Mutations in a nanobody directed at an archaeal DUF424 family protein

Target, DUF424 family protein: MYVKIHPSGEKEVVAICDEVLIGKKLTQGELELNISESFYKGDKKSVEEVKEIMLASKNLNLVGEETIALAINLKILDKENIIEVCGVEHAQLFSN

Starting nanobody, numbered sequentially along the chain: QVQLVESGGGLVQPGGSLRLSCAASGFTFFENVFNWYRQVPGQGLEWVTSIEDESLRRYADSVKGRFTVSRDNPKSTVSLQMNSLKPEDTGVYYCMAQDPINPRPKHWGQGTQVTVSS

Structure prediction before any mutation:
Amino acid sequence: MYVKIHPSGEKEVVAICDEVLIGKKLTQGELELNISESFYKGDKKSVEEVKEIMLASKNLNLVGEETIALAINLKILDKENIIEVCGVEHAQLFSN
Amino acid sequence: QVQLVESGGGLVQPGGSLRLSCAASGFTFFENVFNWYRQVPGQGLEWVTSIEDESLRRYADSVKGRFTVSRDNPKSTVSLQMNSLKPEDTGVYYCMAQDPINPRPKHWGQGTQVTVSS
Repeated sequence: MYVKIHPSGEKEVVAICDEVLIGKKLTQGELELNISESFYKGDKKSVEEVKEIMLASKNLNLVGEETIALAINLKILDKENIIEVCGVEHAQLFSN
Repeated sequence: QVQLVESGGGLVQPGGSLRLSCAASGFTFFENVFNWYRQVPGQGLEWVTSIEDESLRRYADSVKGRFTVSRDNPKSTVSLQMNSLKPEDTGVYYCMAQDPINPRPKHWGQGTQVTVSS
């Protein structure tokens, strides 16, 4: 999985994406999911490294079946908060 | 204080292009969903497009393929690239921000006029 950290003022957003999805632009109905290299293509991390990052992060942007399944398994993401475009899952998490 | 300021409107011929900008201040930019609406003369307010985050966008059928919405979180700006403009795209374009967790109140800009006429 790719992990990229994006500073935004005093906060940060951690973008996590399945490797095979990088660069895809998906359109279904009114929805467009653009999985840009600039936002998602960071460092490659192992599953165990990603688990630690997910649990330590307050703001997550997640794309892909593997990435989403991991967040559900850690119980930080509810299934009702997942959007699907052309079979690709996406979710955003904010915590206090 | 929350502010949204639109710019980039003007007069253009059919088939032309314009790029609208929405500068935002006074709130946490990356957490908000940003929307473009337009007020068409003699009609109601019409949703045009939304950008929910860095990757997820929505487009009305009438503009899909011609308009592209984007956001620049470091600069706190939202942009609307409008290509292949038609007379029916004429109206006042408004930027609107809404917090996905607390959807009220909605924050609106002043609007910018777009006129497509030969």

All structures and binding outcomes here were predicted by a model, and none was measured experimentally.

1. The first round mutated the nanobody's Asp53 to Asn, Ser55 to Ala and Asp99 to Leu. Asp53 had hydrogen-bonded to target His90, Ser55 to target Tyr40, and Asp99 had no stable contact. The variant ranked level with the starting design, which remained the reference. Asn53 bonded to both target His90 and Gln92, while Ala55 still packed against Tyr40, suggesting that the serine hydroxyl was dispensable.

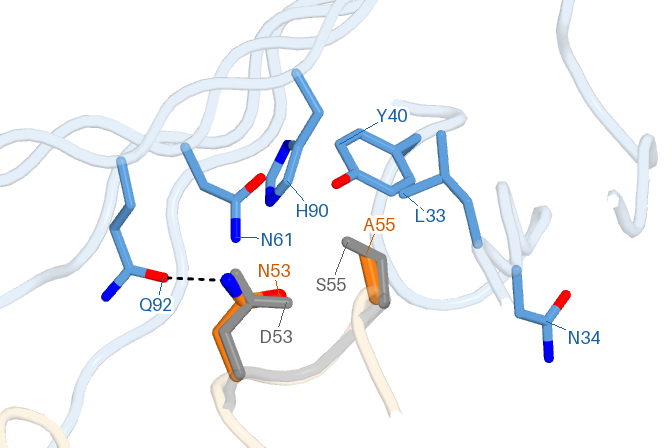
Ser55 to Ala and Asp53 to Asn near target Tyr40, His90 and Gln92, with old side chains gray, new ones orange and target residues blue. Each close-up shows one of several predicted models, with close polar atoms joined by dashes; the text goes by what most predictions agree on, which may be fewer bonds.

2. Phe30 was changed to Met, Ser55 to Asp, Arg57 to Lys and Arg58 to Pro. Phe30 had nestled among target Ser8, Lys11, Val13, Asn59 and Phe94, Ser55 and Arg57 had backbone bonds to target Asn34 and Glu32, and Arg58 a salt bridge to target Glu30. The variant ranked far worse, with no reliable placement. Losing the ring or putting proline in the paired strand could each have contributed.

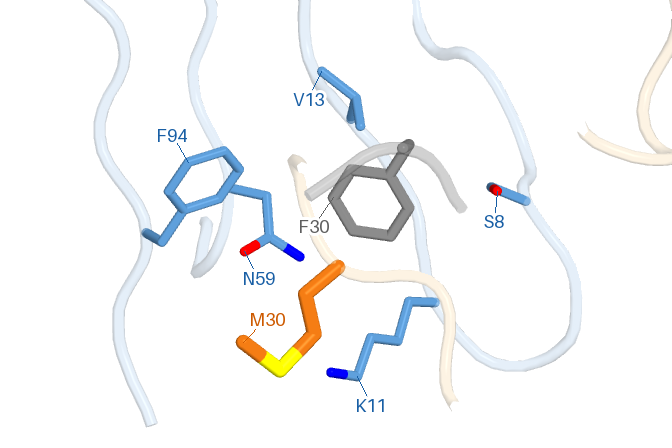
Phe30 to Met, overlaid on the reference pose, near target Val13 and Phe94.

3. This round took Asp53 to Gly, removing the partner of target His90, and Pro100, which grazed target Phe94, to Ala. Binding became less likely, by the model. Ala100 packed on Phe94, but Gly53 made no hydrogen bond, probably the costlier change.

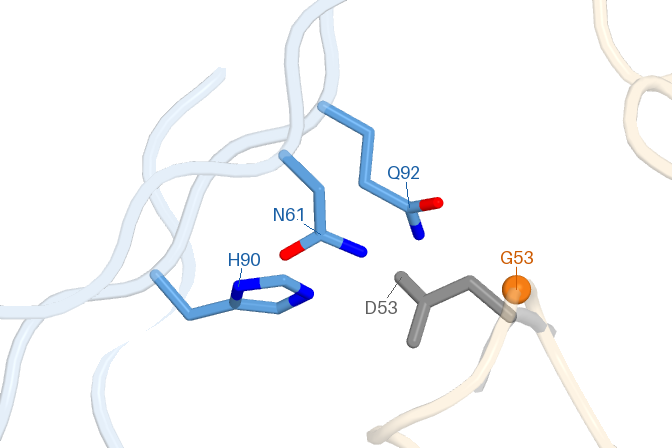
Asp53 to Gly near target His90 and Gln92.

4. Glu54, against target Phe39, was mutated to Pro, and Arg57, against target Glu32, to Met. The ranking was essentially unchanged and the reference stood. Both contacts and the backbone bond at 57 persisted, so neither charge seemed necessary.

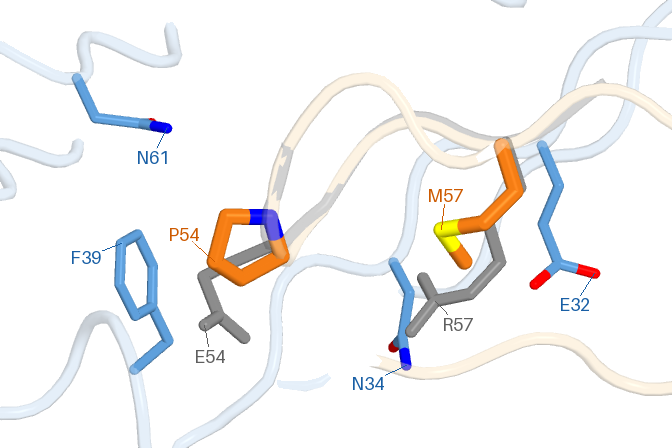
Arg57 to Met and Glu54 to Pro near target Glu32 and Phe39.

5. The mutations were Glu31 to Lys, Glu52 to Ala, Arg57 to Tyr and Tyr59 to Arg. Glu31 had formed a salt bridge with target Lys11, Glu52 had brushed target Gln92, and the other two lay on target Glu32. The result ranked worse. Arg59 gained a salt bridge to Glu32, but those at 31 and 58 disappeared, and Lys31 may have been repelled by target Lys11.

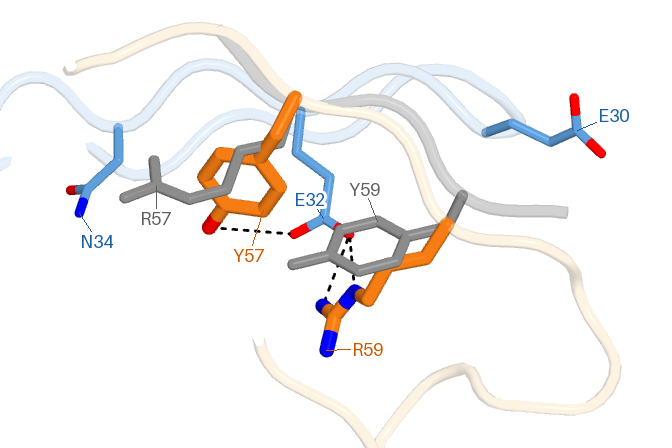
Arg57 to Tyr and Tyr59 to Arg near target Glu30, Glu32 and Asn34.

6. Thr28 went to Phe, Phe30 to Tyr, Asp53 to Gly and Glu54 to Leu. Thr28 had only skimmed target Lys11, while the others touched the target's Val13 patch, His90 and Phe39, respectively. By the model, binding was far less likely, and no dependable pose emerged. An added hydroxyl at 30 may have compounded the loss of Asp53.

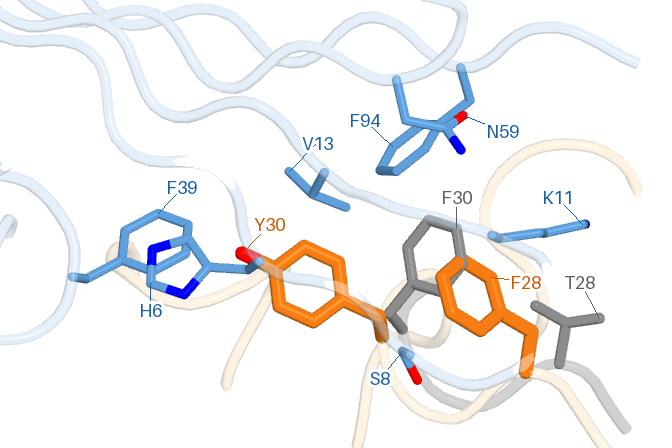
Phe30 to Tyr and Thr28 to Phe near target Lys11, Val13 and Phe94.

7. Phe30 was mutated to Asn and Glu31 to Tyr, both at sites touching target Lys11 and Phe94. This pair ranked worse. Asn30 reached only target Ser8, and Tyr31 packed on target Lys11, Asn59 and Phe94. The neighboring ring apparently could not replace both Phe30 and the salt bridge.

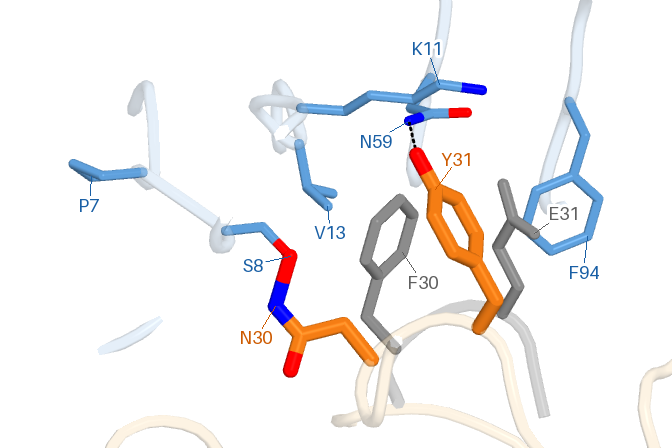
Phe30 to Asn and Glu31 to Tyr near target Ser8, Lys11, Asn59 and Phe94.

8. Glu31, the partner of target Lys11, was changed to Trp, and Ser55, beside target Tyr40, to Glu. A far worse ranking followed. Trp31 hydrogen-bonded to target Asn59 and Glu55 to target Ser36, so new contacts alone did not explain it. The lost salt bridge, or bulk and charge at 55, may have been responsible.

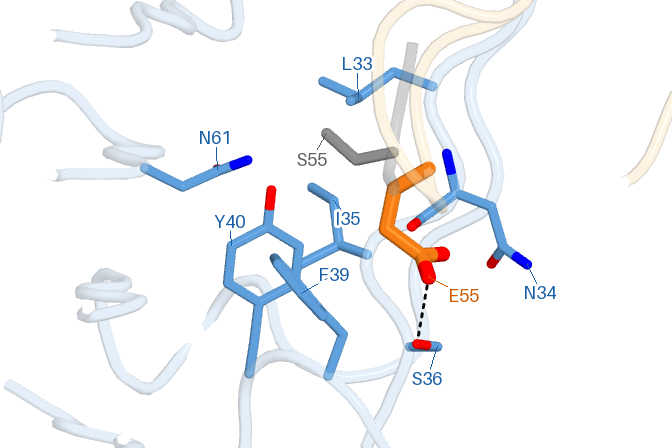
Ser55 to Glu near target Asn34, Ser36, Phe39 and Tyr40.

9. This round combined Phe30 to Tyr, Asp53 to Gln, Leu56 to Tyr and Arg57 to Lys. Leu56 had packed against target Ile83 and His90, and the others against the target's Val13 patch, His90 and Glu32. The variant ranked far worse and could not be confidently positioned. Three enlarged side chains may have crowded the interface.

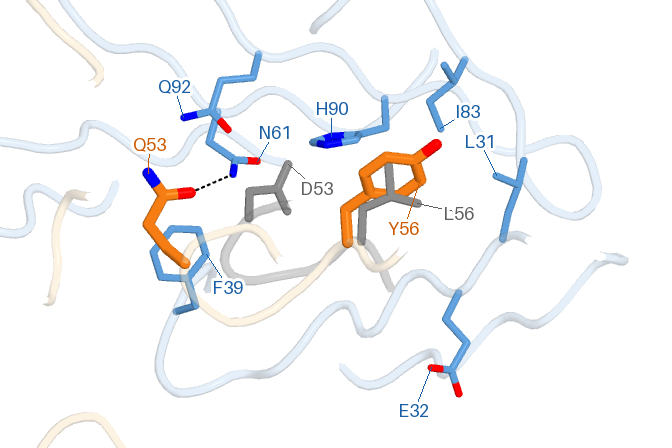
Leu56 to Tyr and Asp53 to Gln near target Ile83, His90 and Gln92.

10. Phe30 became Thr, Glu31 Tyr, Leu56 Ile and Arg58 Tyr, at sites contacting target Val13, Lys11, His90 and Glu30, respectively. The model judged binding much less likely and found no convincing pose. Removing both salt bridges along with the ring at 30 was a plausible cause.

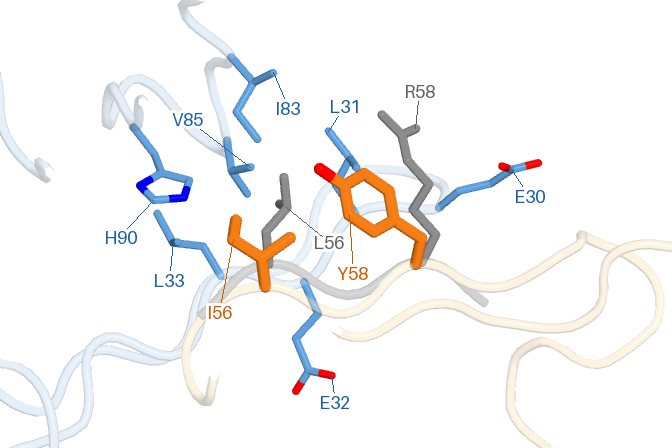
Leu56 to Ile and Arg58 to Tyr near target Glu30, Leu31 and His90.

11. Asp53 was mutated to Pro, Arg57 to Gln, Pro100 to Arg and Ile101 to Leu. The first two had bonded to target His90 and Glu32, and the others lay by target Phe94. This design ranked far worse, its placement uncertain. Proline could not have supplied Asp53's side-chain hydrogen bond, though no mutation was isolated.

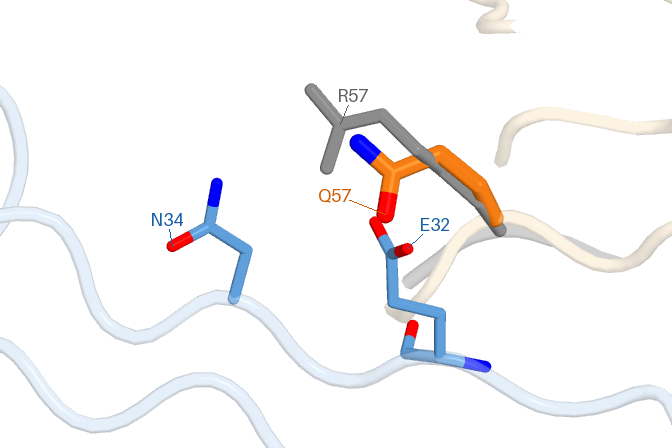
Arg57 to Gln, overlaid on the reference pose, near target Glu32 and Asn34.

12. Four CDR2 mutations were combined: Glu52 to Pro, Glu54 to Pro, Ser55 to Ala and Arg57 to Met. The old residues had met target Gln92 (lightly), Phe39, Tyr40 and Glu32, respectively. The variant ranked better and became the reference. Its backbone bonds persisted and these residues added no contacts, so the prolines may have helped by stiffening the loop.

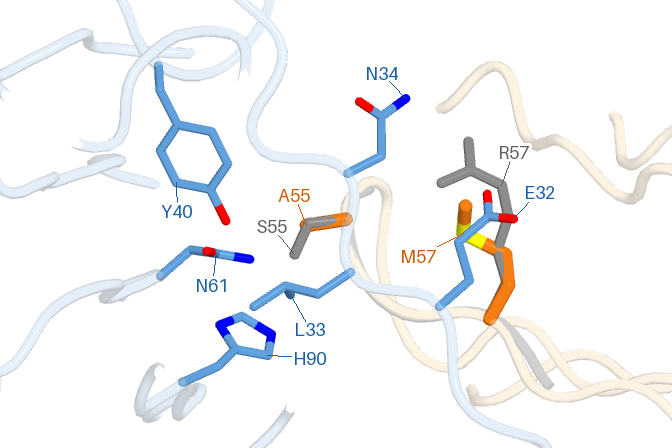
Ser55 to Ala and Arg57 to Met near target Glu32, Asn34 and Tyr40.

13. Val33 was changed to Glu and Pro100 to Met, neither having a stable contact in the new reference. Binding was more likely, by the model, and both were carried forward. Glu33 stayed off the target, while Met100 and Ile101 packed on target Phe94, and Pro52 and Asp53 gained hydrogen bonds to target Gln92. Fuller nonpolar cover of Phe94 probably contributed.

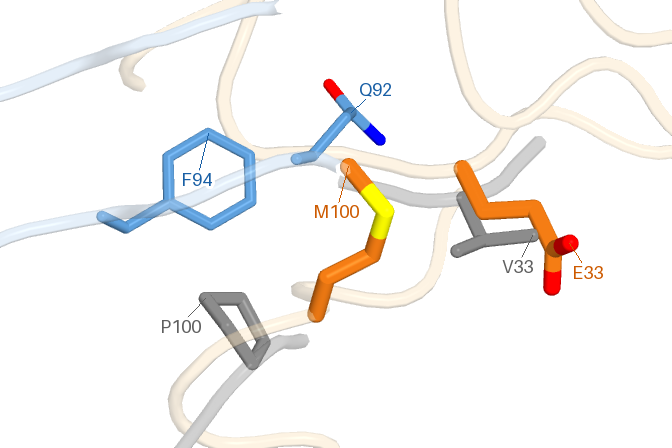
Pro100 to Met and Val33 to Glu, with target Gln92 and Phe94.

14. The round took Phe30 to Leu, Ala55 to Arg, Leu56 to Tyr and Arg58 to Met, replacing partners of target Val13, Tyr40, His90 and Glu30, respectively. The ranking was far worse, without a trustworthy pose. Lost aromatic packing, a lost salt bridge and crowding at 55 and 56 were all possible causes.

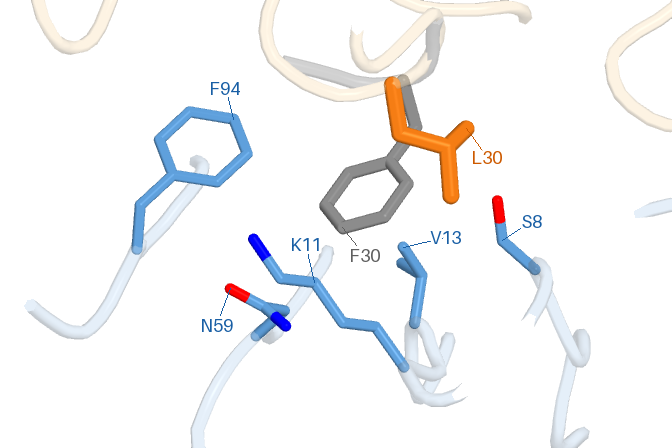
Phe30 to Leu, overlaid on the reference pose, near target Val13 and Phe94.

15. Ala55, against target Tyr40, was mutated to Met, and Leu56, against target Ile83 and His90, to Ile. The pair ranked far worse. Met55 reached target Leu33, Val63 and His90, Ile56 touched target Val85 instead of leucine's partners, and Pro52 lost its bond to target Gln92. The longer side chain at 55 may have displaced the loop.

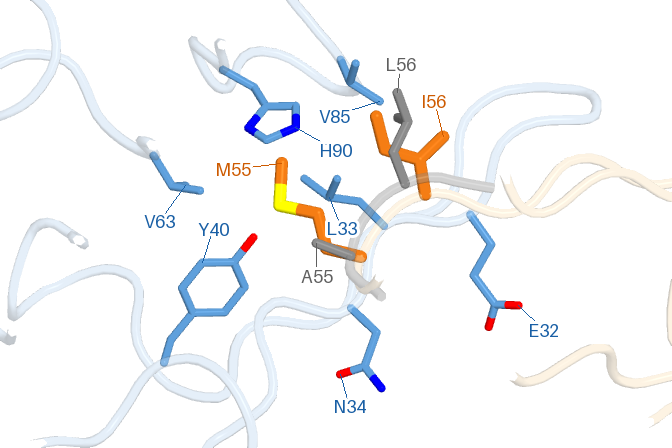
Ala55 to Met and Leu56 to Ile near target Tyr40, Val63, Val85 and His90.

16. Asn32 went to Tyr, Phe34 to Met and Asp53 to Asn. Only Asp53 had steady contacts, hydrogen-bonding to target His90 and Gln92. The variant ranked better and replaced the reference. Asn53 kept both bonds, Tyr32 and Met34 made no lasting contact, and Pro52's bond to target Gln92 and Leu56's contact with target Ile83 lapsed. The contacts did not explain the gain.

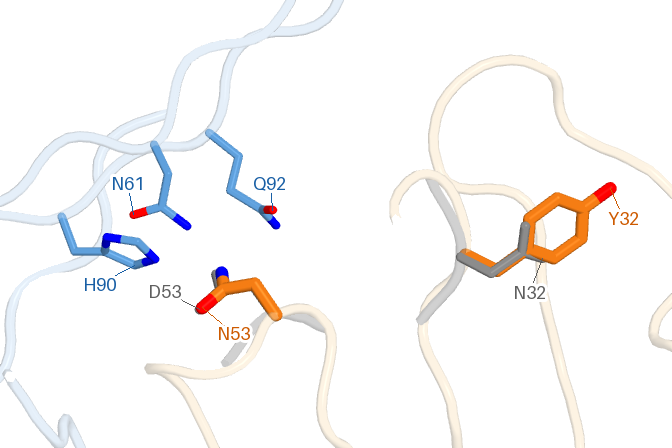
Asp53 to Asn and Asn32 to Tyr, with target His90 and Gln92.

17. Glu31, salt-bridged to target Lys11, was changed to Leu, and Pro54, on target Phe39, to Tyr. The model found binding less likely. Tyr54 still packed on Phe39, but Leu31 gave up the salt bridge and touched target Phe94, which Phe30 no longer reached. Those losses probably mattered most.

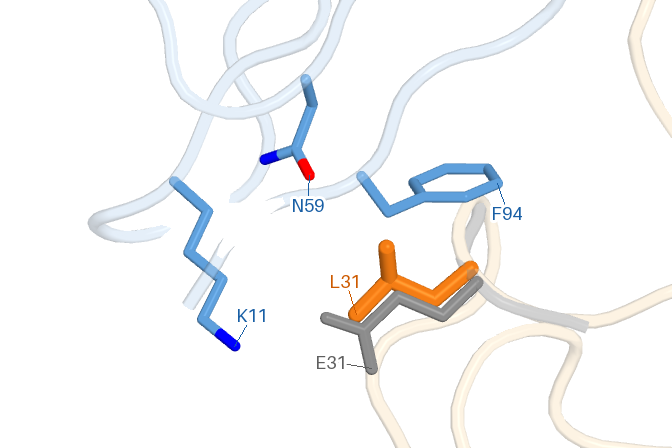
Glu31 to Leu near target Lys11 and Phe94.

The best design was that of round 16, which also carried the mutations of rounds 12 and 13. It ranked far better than the start, with a confidently predicted interface.

Final nanobody: QVQLVESGGGLVQPGGSLRLSCAASGFTFFEYEMNWYRQVPGQGLEWVTSIPNPALMRYADSVKGRFTVSRDNPKSTVSLQMNSLKPEDTGVYYCMAQDMINPRPKHWGQGTQVTVSS

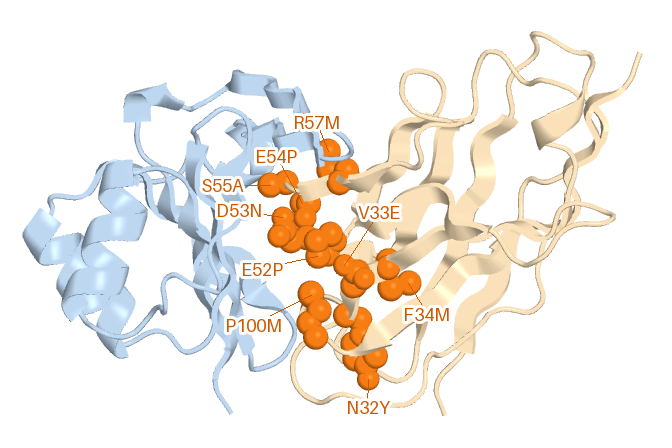
The final complex, with the target pale blue, the nanobody pale orange and side chains differing from the start as orange spheres.

The predictions favored a CDR2 whose backbone at 55, 57 and 59 paired with target Asn34, Glu32 and Glu30. Its preferred side chains were Asn or Asp at 53 for target His90 and Gln92, small Ala or Ser at 55 beside target Tyr40, Leu56 against His90, and Arg58 for a salt bridge to Glu30. Positions 54 and 57 needed no charge, and prolines at 52 and 54 accompanied an improvement. Elsewhere, the model favored aromatic Phe30 on the target's Val13 patch, acidic Glu31 opposite target Lys11, and nonpolar Met100 and Ile101 on target Phe94. It disfavored every variant that replaced Phe30, Glu31, Leu56 or Arg58, enlarged position 55, or put Gly, Gln or Pro at 53, although each such mutation was tested only alongside others.